Interviewer: How does a nanobody grip a surface that mixes charged side chains, aromatic rings and exposed loop backbone? That is the problem posed by a heavy-metal-associated domain-containing protein from Rhizobacter sp.

The target sequence is: MITFKVRDMFSSRSAGTIVKSVKALDSGARVRVNMETHSVEIEPSWARPDALREAIGKAGFTPGLAKVSPPKPPFASDVDLSLP

The starting nanobody is: QVQLVESGGGLVQAGGSLRLSCVVSGSISSDDLMGWYRQAPGKQRELVAAIGGAGYANYVDSVKGRFTISKDNAKKTVYLQMNSLKPEDTADYFCNLVDVRVEGDEVWGQGTQVTVSS

Here is the predicted structure of the unmutated complex.
Amino acid sequence: MITFKVRDMFSSRSAGTIVKSVKALDSGARVRVNMETHSVEIEPSWARPDALREAIGKAGFTPGLAKVSPPKPPFASDVDLSLP
Amino acid sequence: QVQLVESGGGLVQAGGSLRLSCVVSGSISSDDLMGWYRQAPGKQRELVAAIGGAGYANYVDSVKGRFTISKDNAKKTVYLQMNSLKPEDTADYFCNLVDVRVEGDEVWGQGTQVTVSS
Repeated sequence: MITFKVRDMFSSRSAGTIVKSVKALDSGARVRVNMETHSVEIEPSWARPDALREAIGKAGFTPGLAKVSPPKPPFASDVDLSLP
Repeated sequence: QVQLVESGGGLVQAGGSLRLSCVVSGSISSDDLMGWYRQAPGKQRELVAAIGGAGYANYVDSVKGRFTISKDNAKKTVYLQMNSLKPEDTADYFCNLVDVRVEGDEVWGQGTQVTVSS
């Protein structure tokens, strides 16, 4: 999972623009936005972190560097329901 | 090393305009995000508008269409033009600069008070 801090993402419209740009680069990507932390979490299908960062920049935003998170531990059930 | 000096706050009647200025003592680069925050009494500081190194501006919904952030690279100055001011815009306004590549590396101005009377 690749995460970017996007401090200038202030609204659902801004988030939608970012998601659209990421999906245009990598249509198989899954994208989640956390507006409280100003974070964009991406599960790419093929795109590399630098290309994803560039896509967010071209959408009109100033993202931080990519943070690669290790996989979460396997769930016995859906106990970690993507907490906000 | 980098310092921010704000000016332009004051008292204005509702419907009026003010322009805030933030002079930067250092360089502004493509990795710098500059912004204006505000803090009303008893509330958390909130980001109002931001401008990136490439010149793209982003706004919170409550000020979109009324406020304009801009920069003048020759003067090393970031502006916030505030039009159609409302009493709810009353707050301390702070300039901020952050290098988005470096977590926790940000600079704040001292703030300038904006008071909008009805």

Designer: All structures and outcomes here are computed, and no affinity is measured. Numbering runs sequentially along each chain, with no antibody scheme. Each round makes swaps in the parent, the best design so far.

Interviewer: Begin with L33F+G52L+Y59G. The binder's L33, in CDR1, rests against target R7 and D8, while G52 and Y59, in CDR2, graze target T62 and F10 respectively. Is the variant at least as good as the parent?

Designer: No, it is predicted to fall far short, with no reliable bound arrangement. Added bulk at 33 or 52 may crowd the target, but the swaps cannot be separated.

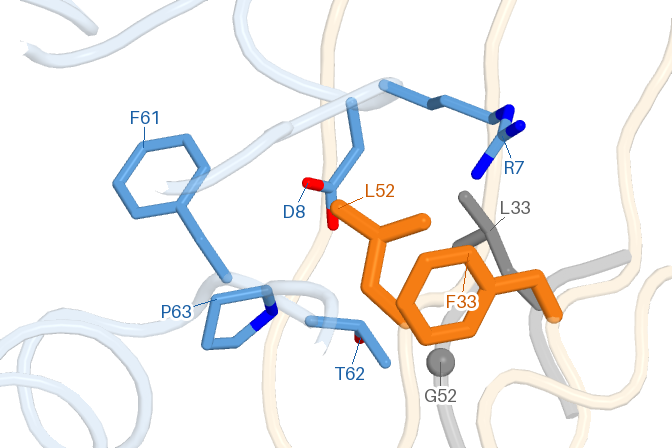
L33F and G52L laid onto the parent's pose near target R7, D8 and T62, with old side chains gray, new ones orange and target residues blue. Each close-up shows one of several predicted models, with close polar atoms joined by dashes; the discussion ignores those that don't recur across predictions.

Interviewer: Where does L33Y+Y56D+Y59K stand? The additional position, CDR2's Y56, lies against target G60.

Designer: Far behind in the predictions, again without a trustworthy pose. A ring at 33 recurs, though either new charge could also matter.

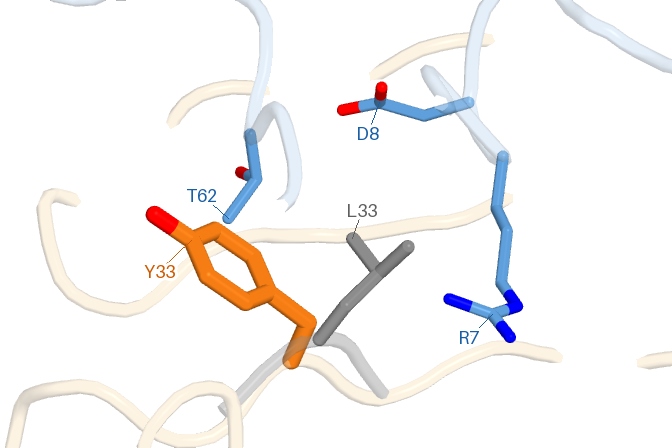
L33Y laid onto the parent's pose near target R7, D8 and T62.

Interviewer: Which way does binding move with D31P+Y56M? CDR1's D31 only brushes target R53, and Y56 covers target G60.

Designer: Predicted binding goes down, and the placement is uncertain. Proline removes an acid near an arginine and restricts the backbone, either of which might hurt.

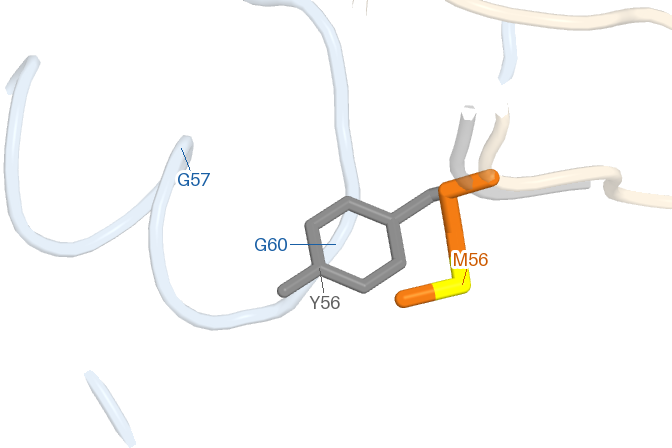
Y56M beside target G57 and G60.

Interviewer: A50V+R101W changes CDR2's A50, against target F10, and CDR3's R101, against target L65. Does it clear the bar?

Designer: No, it is predicted to miss widely. Both side chains grow and may not fit, but no dependable pose shows which matters.

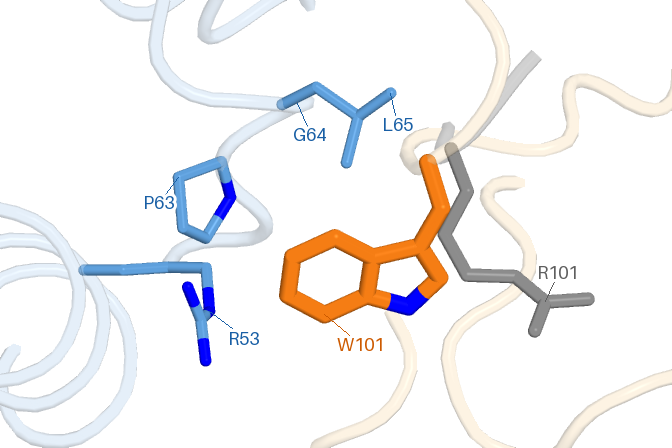
R101W near target R53, P63, G64 and L65.

Interviewer: How does D31E+D32Y compare? D31 skims target R53, and its CDR1 neighbor D32 has no lasting contact.

Designer: It is predicted to be ahead and becomes the parent. E31 forms a salt bridge with target R53, plausibly helped by its longer reach, and Y32 grazes target T62. Binder D61 also pairs with target R13, while binder V100 loses target G64. Neither swap can take sole credit.

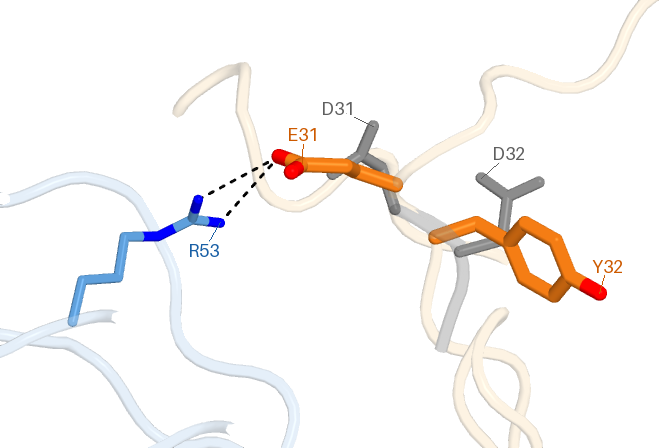
D31E and D32Y with target R53.

Interviewer: V98D+V100Y+E106Q is all in CDR3. V98 leans on target R7, V100 on target T62 and P63, and E106 forms a salt bridge with R7. What is the direction?

Designer: Sharply upward in predicted binding, so these swaps carry forward. D98 now makes the salt bridge with R7, and Q106 hydrogen-bonds to it. Y100 lies along target T62, P63 and G64 and hydrogen-bonds to the T62 backbone. A well-placed acid and broader loop coverage probably outweigh the loss of binder D61's bridge to target R13. Binder K64 also leaves R13's vicinity, perhaps easing repulsion.

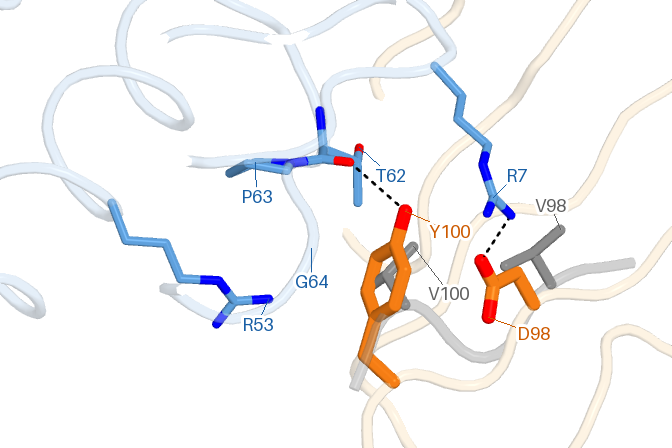
V100Y and V98D with target R7, T62, P63 and G64.

Interviewer: In this parent, L33 contacts target D8 and Y59 skims target F10. Does L33F+Y59P keep up?

Designer: No, it is predicted to be much worse, with no credible pose. The ring may be too large, or proline may distort the strand.

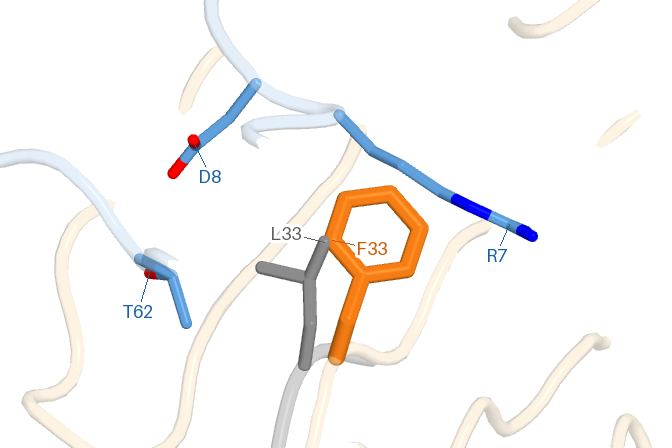
L33F near target R7, D8 and T62.

Interviewer: And where does L33F+Y59F stand, starting from those same contacts?

Designer: Far behind in the prediction, also without a settled pose. Y59F merely removes a hydroxyl, so suspicion falls more heavily on position 33.

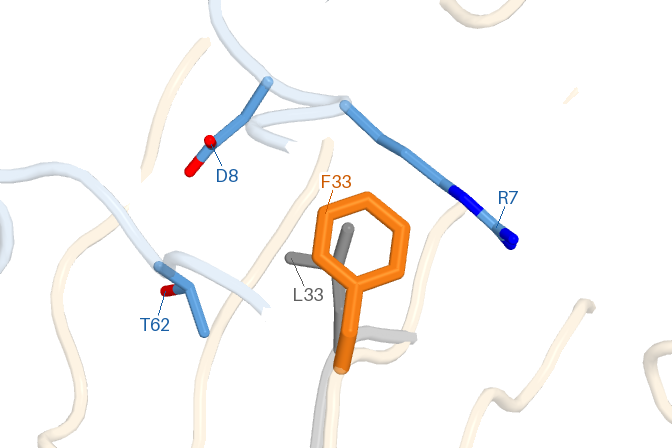
L33F beside target R7, D8 and T62.

Interviewer: With E31D+E103Q, E31 starts out paired with target R53, and CDR3's E103 has no persistent contact. Which way does it go?

Designer: Predicted binding improves, giving a new parent. The restored D31 keeps the salt bridge, so glutamate's length is not required here, and Q103 still makes no lasting contact. The contacts don't explain the gain.

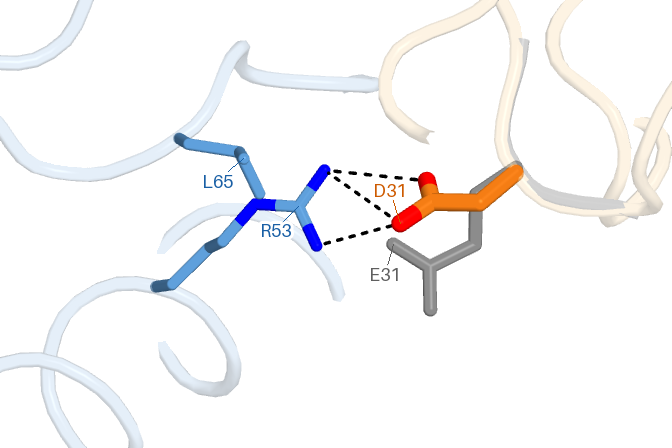
E31D near target R53 and L65.

Interviewer: L33F+Y100D changes the leucine on target D8 and the tyrosine along target T62 to G64. Does it meet the standard?

Designer: No, it is predicted to fall well short and has no reliable pose. Aspartate offers much less packing surface, but L33F clouds the interpretation.

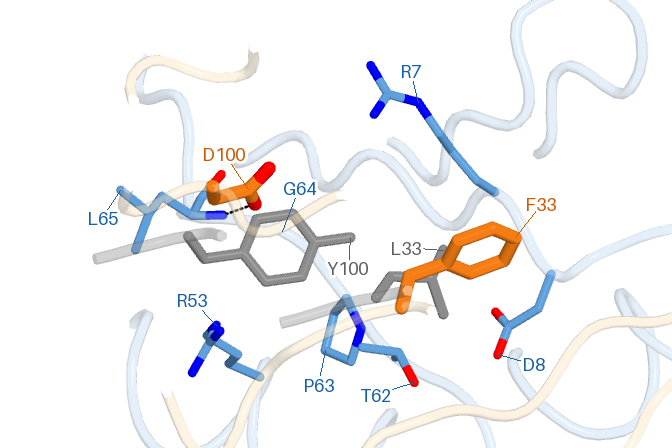
Y100D and L33F near target R7, D8, T62, P63 and G64.

Interviewer: Where is Y56R+Q106D? Y56 sits on target G60, and Q106 now rests against target R7.

Designer: About level in the predictions, so the parent stays. R56 hydrogen-bonds to the backbone of target G57 and touches G57, G60 and F61, while D106 forms a salt bridge with R7. Binder K64 approaches target R13, and that repulsion may offset any benefit.

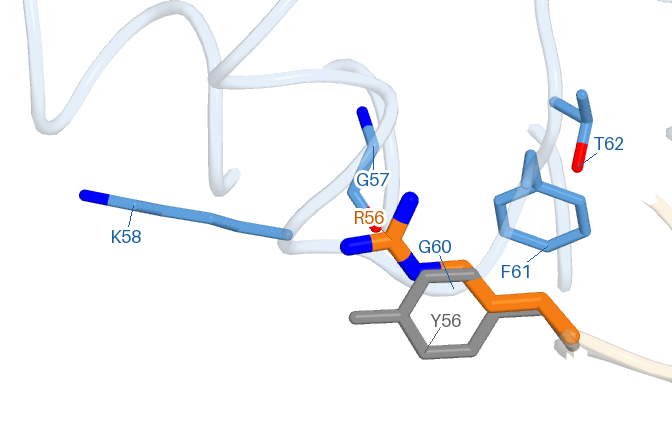
Y56R with target G57, G60 and F61.

Interviewer: Y56T+Y100R replaces the tyrosines on target G60 and on target T62 to G64. How does binding shift?

Designer: Steeply downward, as modelled. T56 still touches G60. R100 contacts T62 and G64 and hydrogen-bonds to the P63 backbone, but it puts positive charge near target R7 and R53, the likely problem. Binder Q106 also loses R7, and binder K64 nears target R13, although binder R101 moves away from R53.

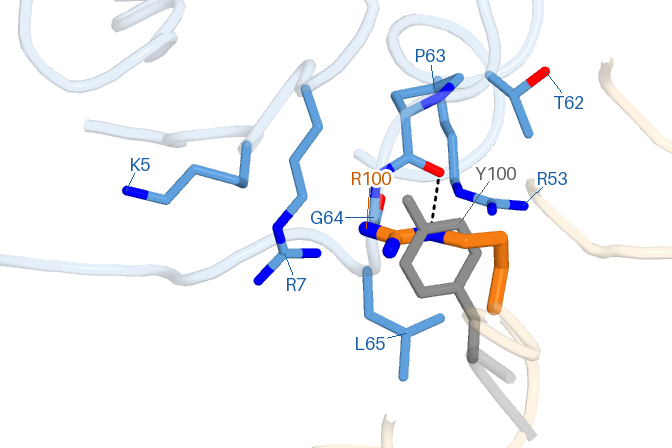
Y100R among target R7, R53, T62, P63 and G64.

Interviewer: Does Y56W+Y59L hold up? The old tyrosines lie on target G60 and graze target F10, respectively.

Designer: Yes, it is predicted to roughly match the parent, which stays. W56 keeps G60 and hydrogen-bonds to the target's G57 backbone, L59 still grazes F10, and binder Q106 loses target R7. Tyrosine seems dispensable at both positions.

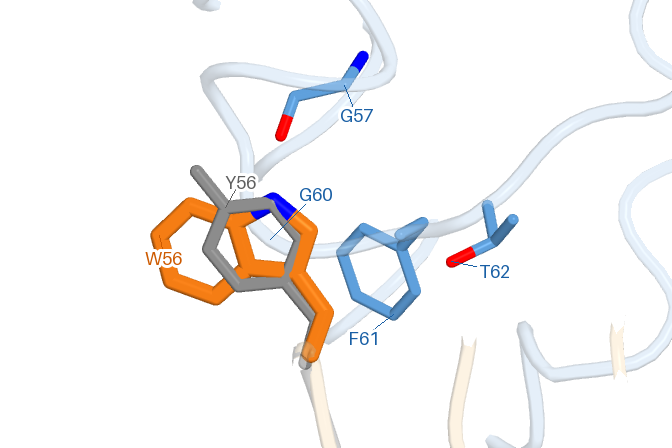
Y56W with target G57, G60 and F61.

Interviewer: Where does Y56Q+Y100F+Q106Y land? Y56 touches target G60, Y100 covers target T62 to G64 with its backbone hydrogen bond, and Q106 touches target R7.

Designer: About level in predicted binding, leaving the parent unchanged. Q56 keeps G60 and bonds to the target's G57 backbone, and Y106 rests on R7. F100 loses the hydrogen bond but spans target T62 through L65, suggesting that the ring matters more than the hydroxyl.

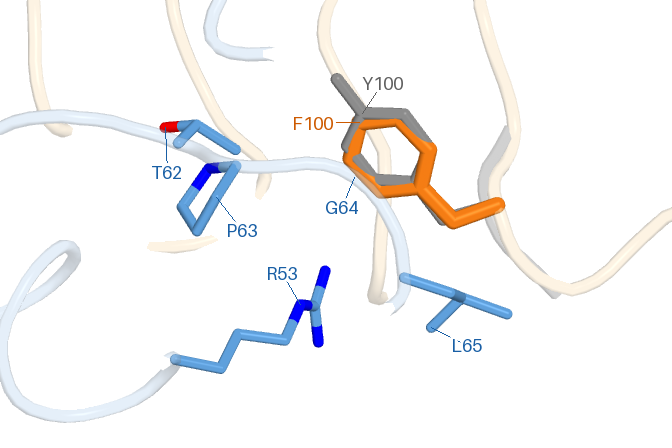
Y100F along target T62, P63, G64 and L65.

Interviewer: Y56R+D98G changes the tyrosine on target G60 and the acid paired with target R7. What is the direction?

Designer: Downward, in the prediction. R56 again reaches target G57 and G60, but G98 makes no lasting contact. Binder Y100 loses its packing on target T62, and binder K64 nears target R13. Since Y56R is tolerated alongside Q106D, the missing salt bridge is the likelier cause.

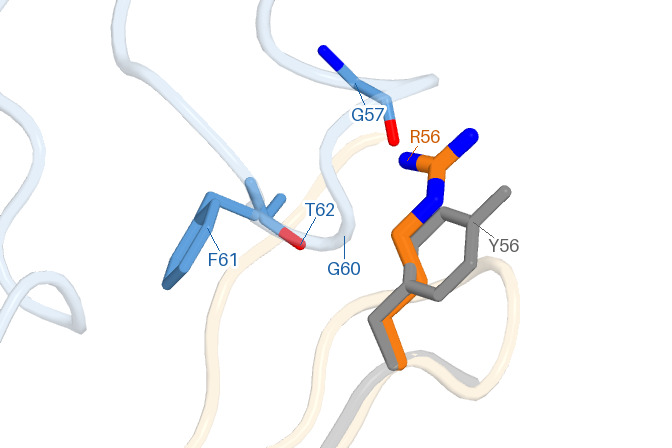
Y56R near target G57, G60 and F61.

Interviewer: Is D31R+L33F+Y100L as good as the parent? D31 pairs with target R53, L33 touches target D8, and Y100 lines target T62 to G64.

Designer: No, it is predicted to be far worse, with no dependable placement. Reversing the charge facing R53, enlarging 33 and removing the ring at 100 could each contribute.

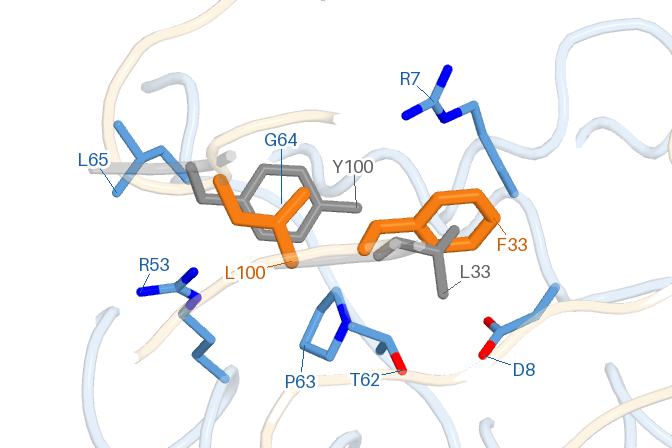
Y100L and L33F near target D8, R53, T62, P63 and G64.

Interviewer: Where does L33H+Y100V stand, again changing the contacts with target D8 and T62 to G64?

Designer: Far behind in the prediction, and its pose is unresolved. Valine gives a pose in the starting design, which casts suspicion on histidine, though the surroundings now differ.

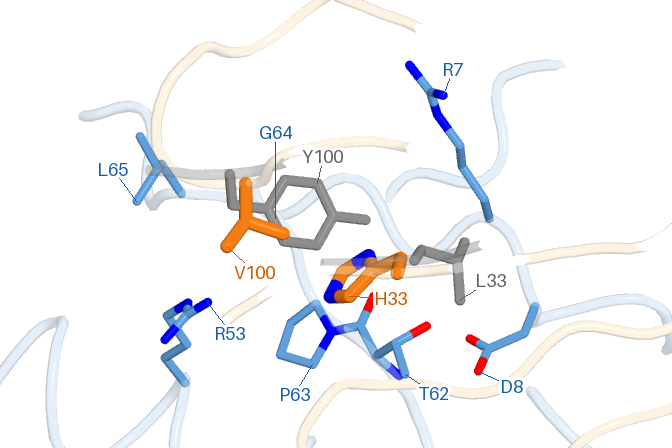
Y100V and L33H near target R7, D8, T62, P63 and G64.

Interviewer: Which design comes out best overall?

Designer: The parent produced by E31D+E103Q, which differs from the start by D32Y+V98D+V100Y+E103Q+E106Q. Its modelled interface is confident, and it is predicted to bind far better than the start.

Its sequence is: QVQLVESGGGLVQAGGSLRLSCVVSGSISSDYLMGWYRQAPGKQRELVAAIGGAGYANYVDSVKGRFTISKDNAKKTVYLQMNSLKPEDTADYFCNLDDYRVQGDQVWGQGTQVTVSS

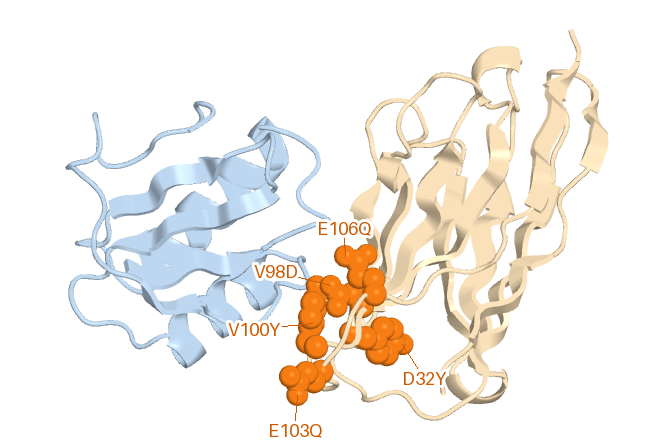
The whole final complex, with the target pale blue, the binder pale orange and side chains that differ from the start as orange spheres.

Interviewer: So what does this target want from a binder?

Designer: The predictions favor acids facing its arginines: binder D98 at R7, D31 at R53 and D61, whose bridge comes and goes, at R13. They favor an aromatic ring, tyrosine or phenylalanine, at binder 100, lying along the target's T62 to G64 loop.

The final model also keeps binder N58 hydrogen-bonded to target D8 and the G60 backbone, with binder L47, N58 and V60 against target F10. Those positions are never varied. Binder 56 and 106 accept several kinds of side chain.

The predictions favor keeping leucine at binder 33, since every variant with a ring there fares badly, although always alongside other swaps. They also argue against losing the acid at 98, or placing positive charge at 100, near the target's R7 and R53.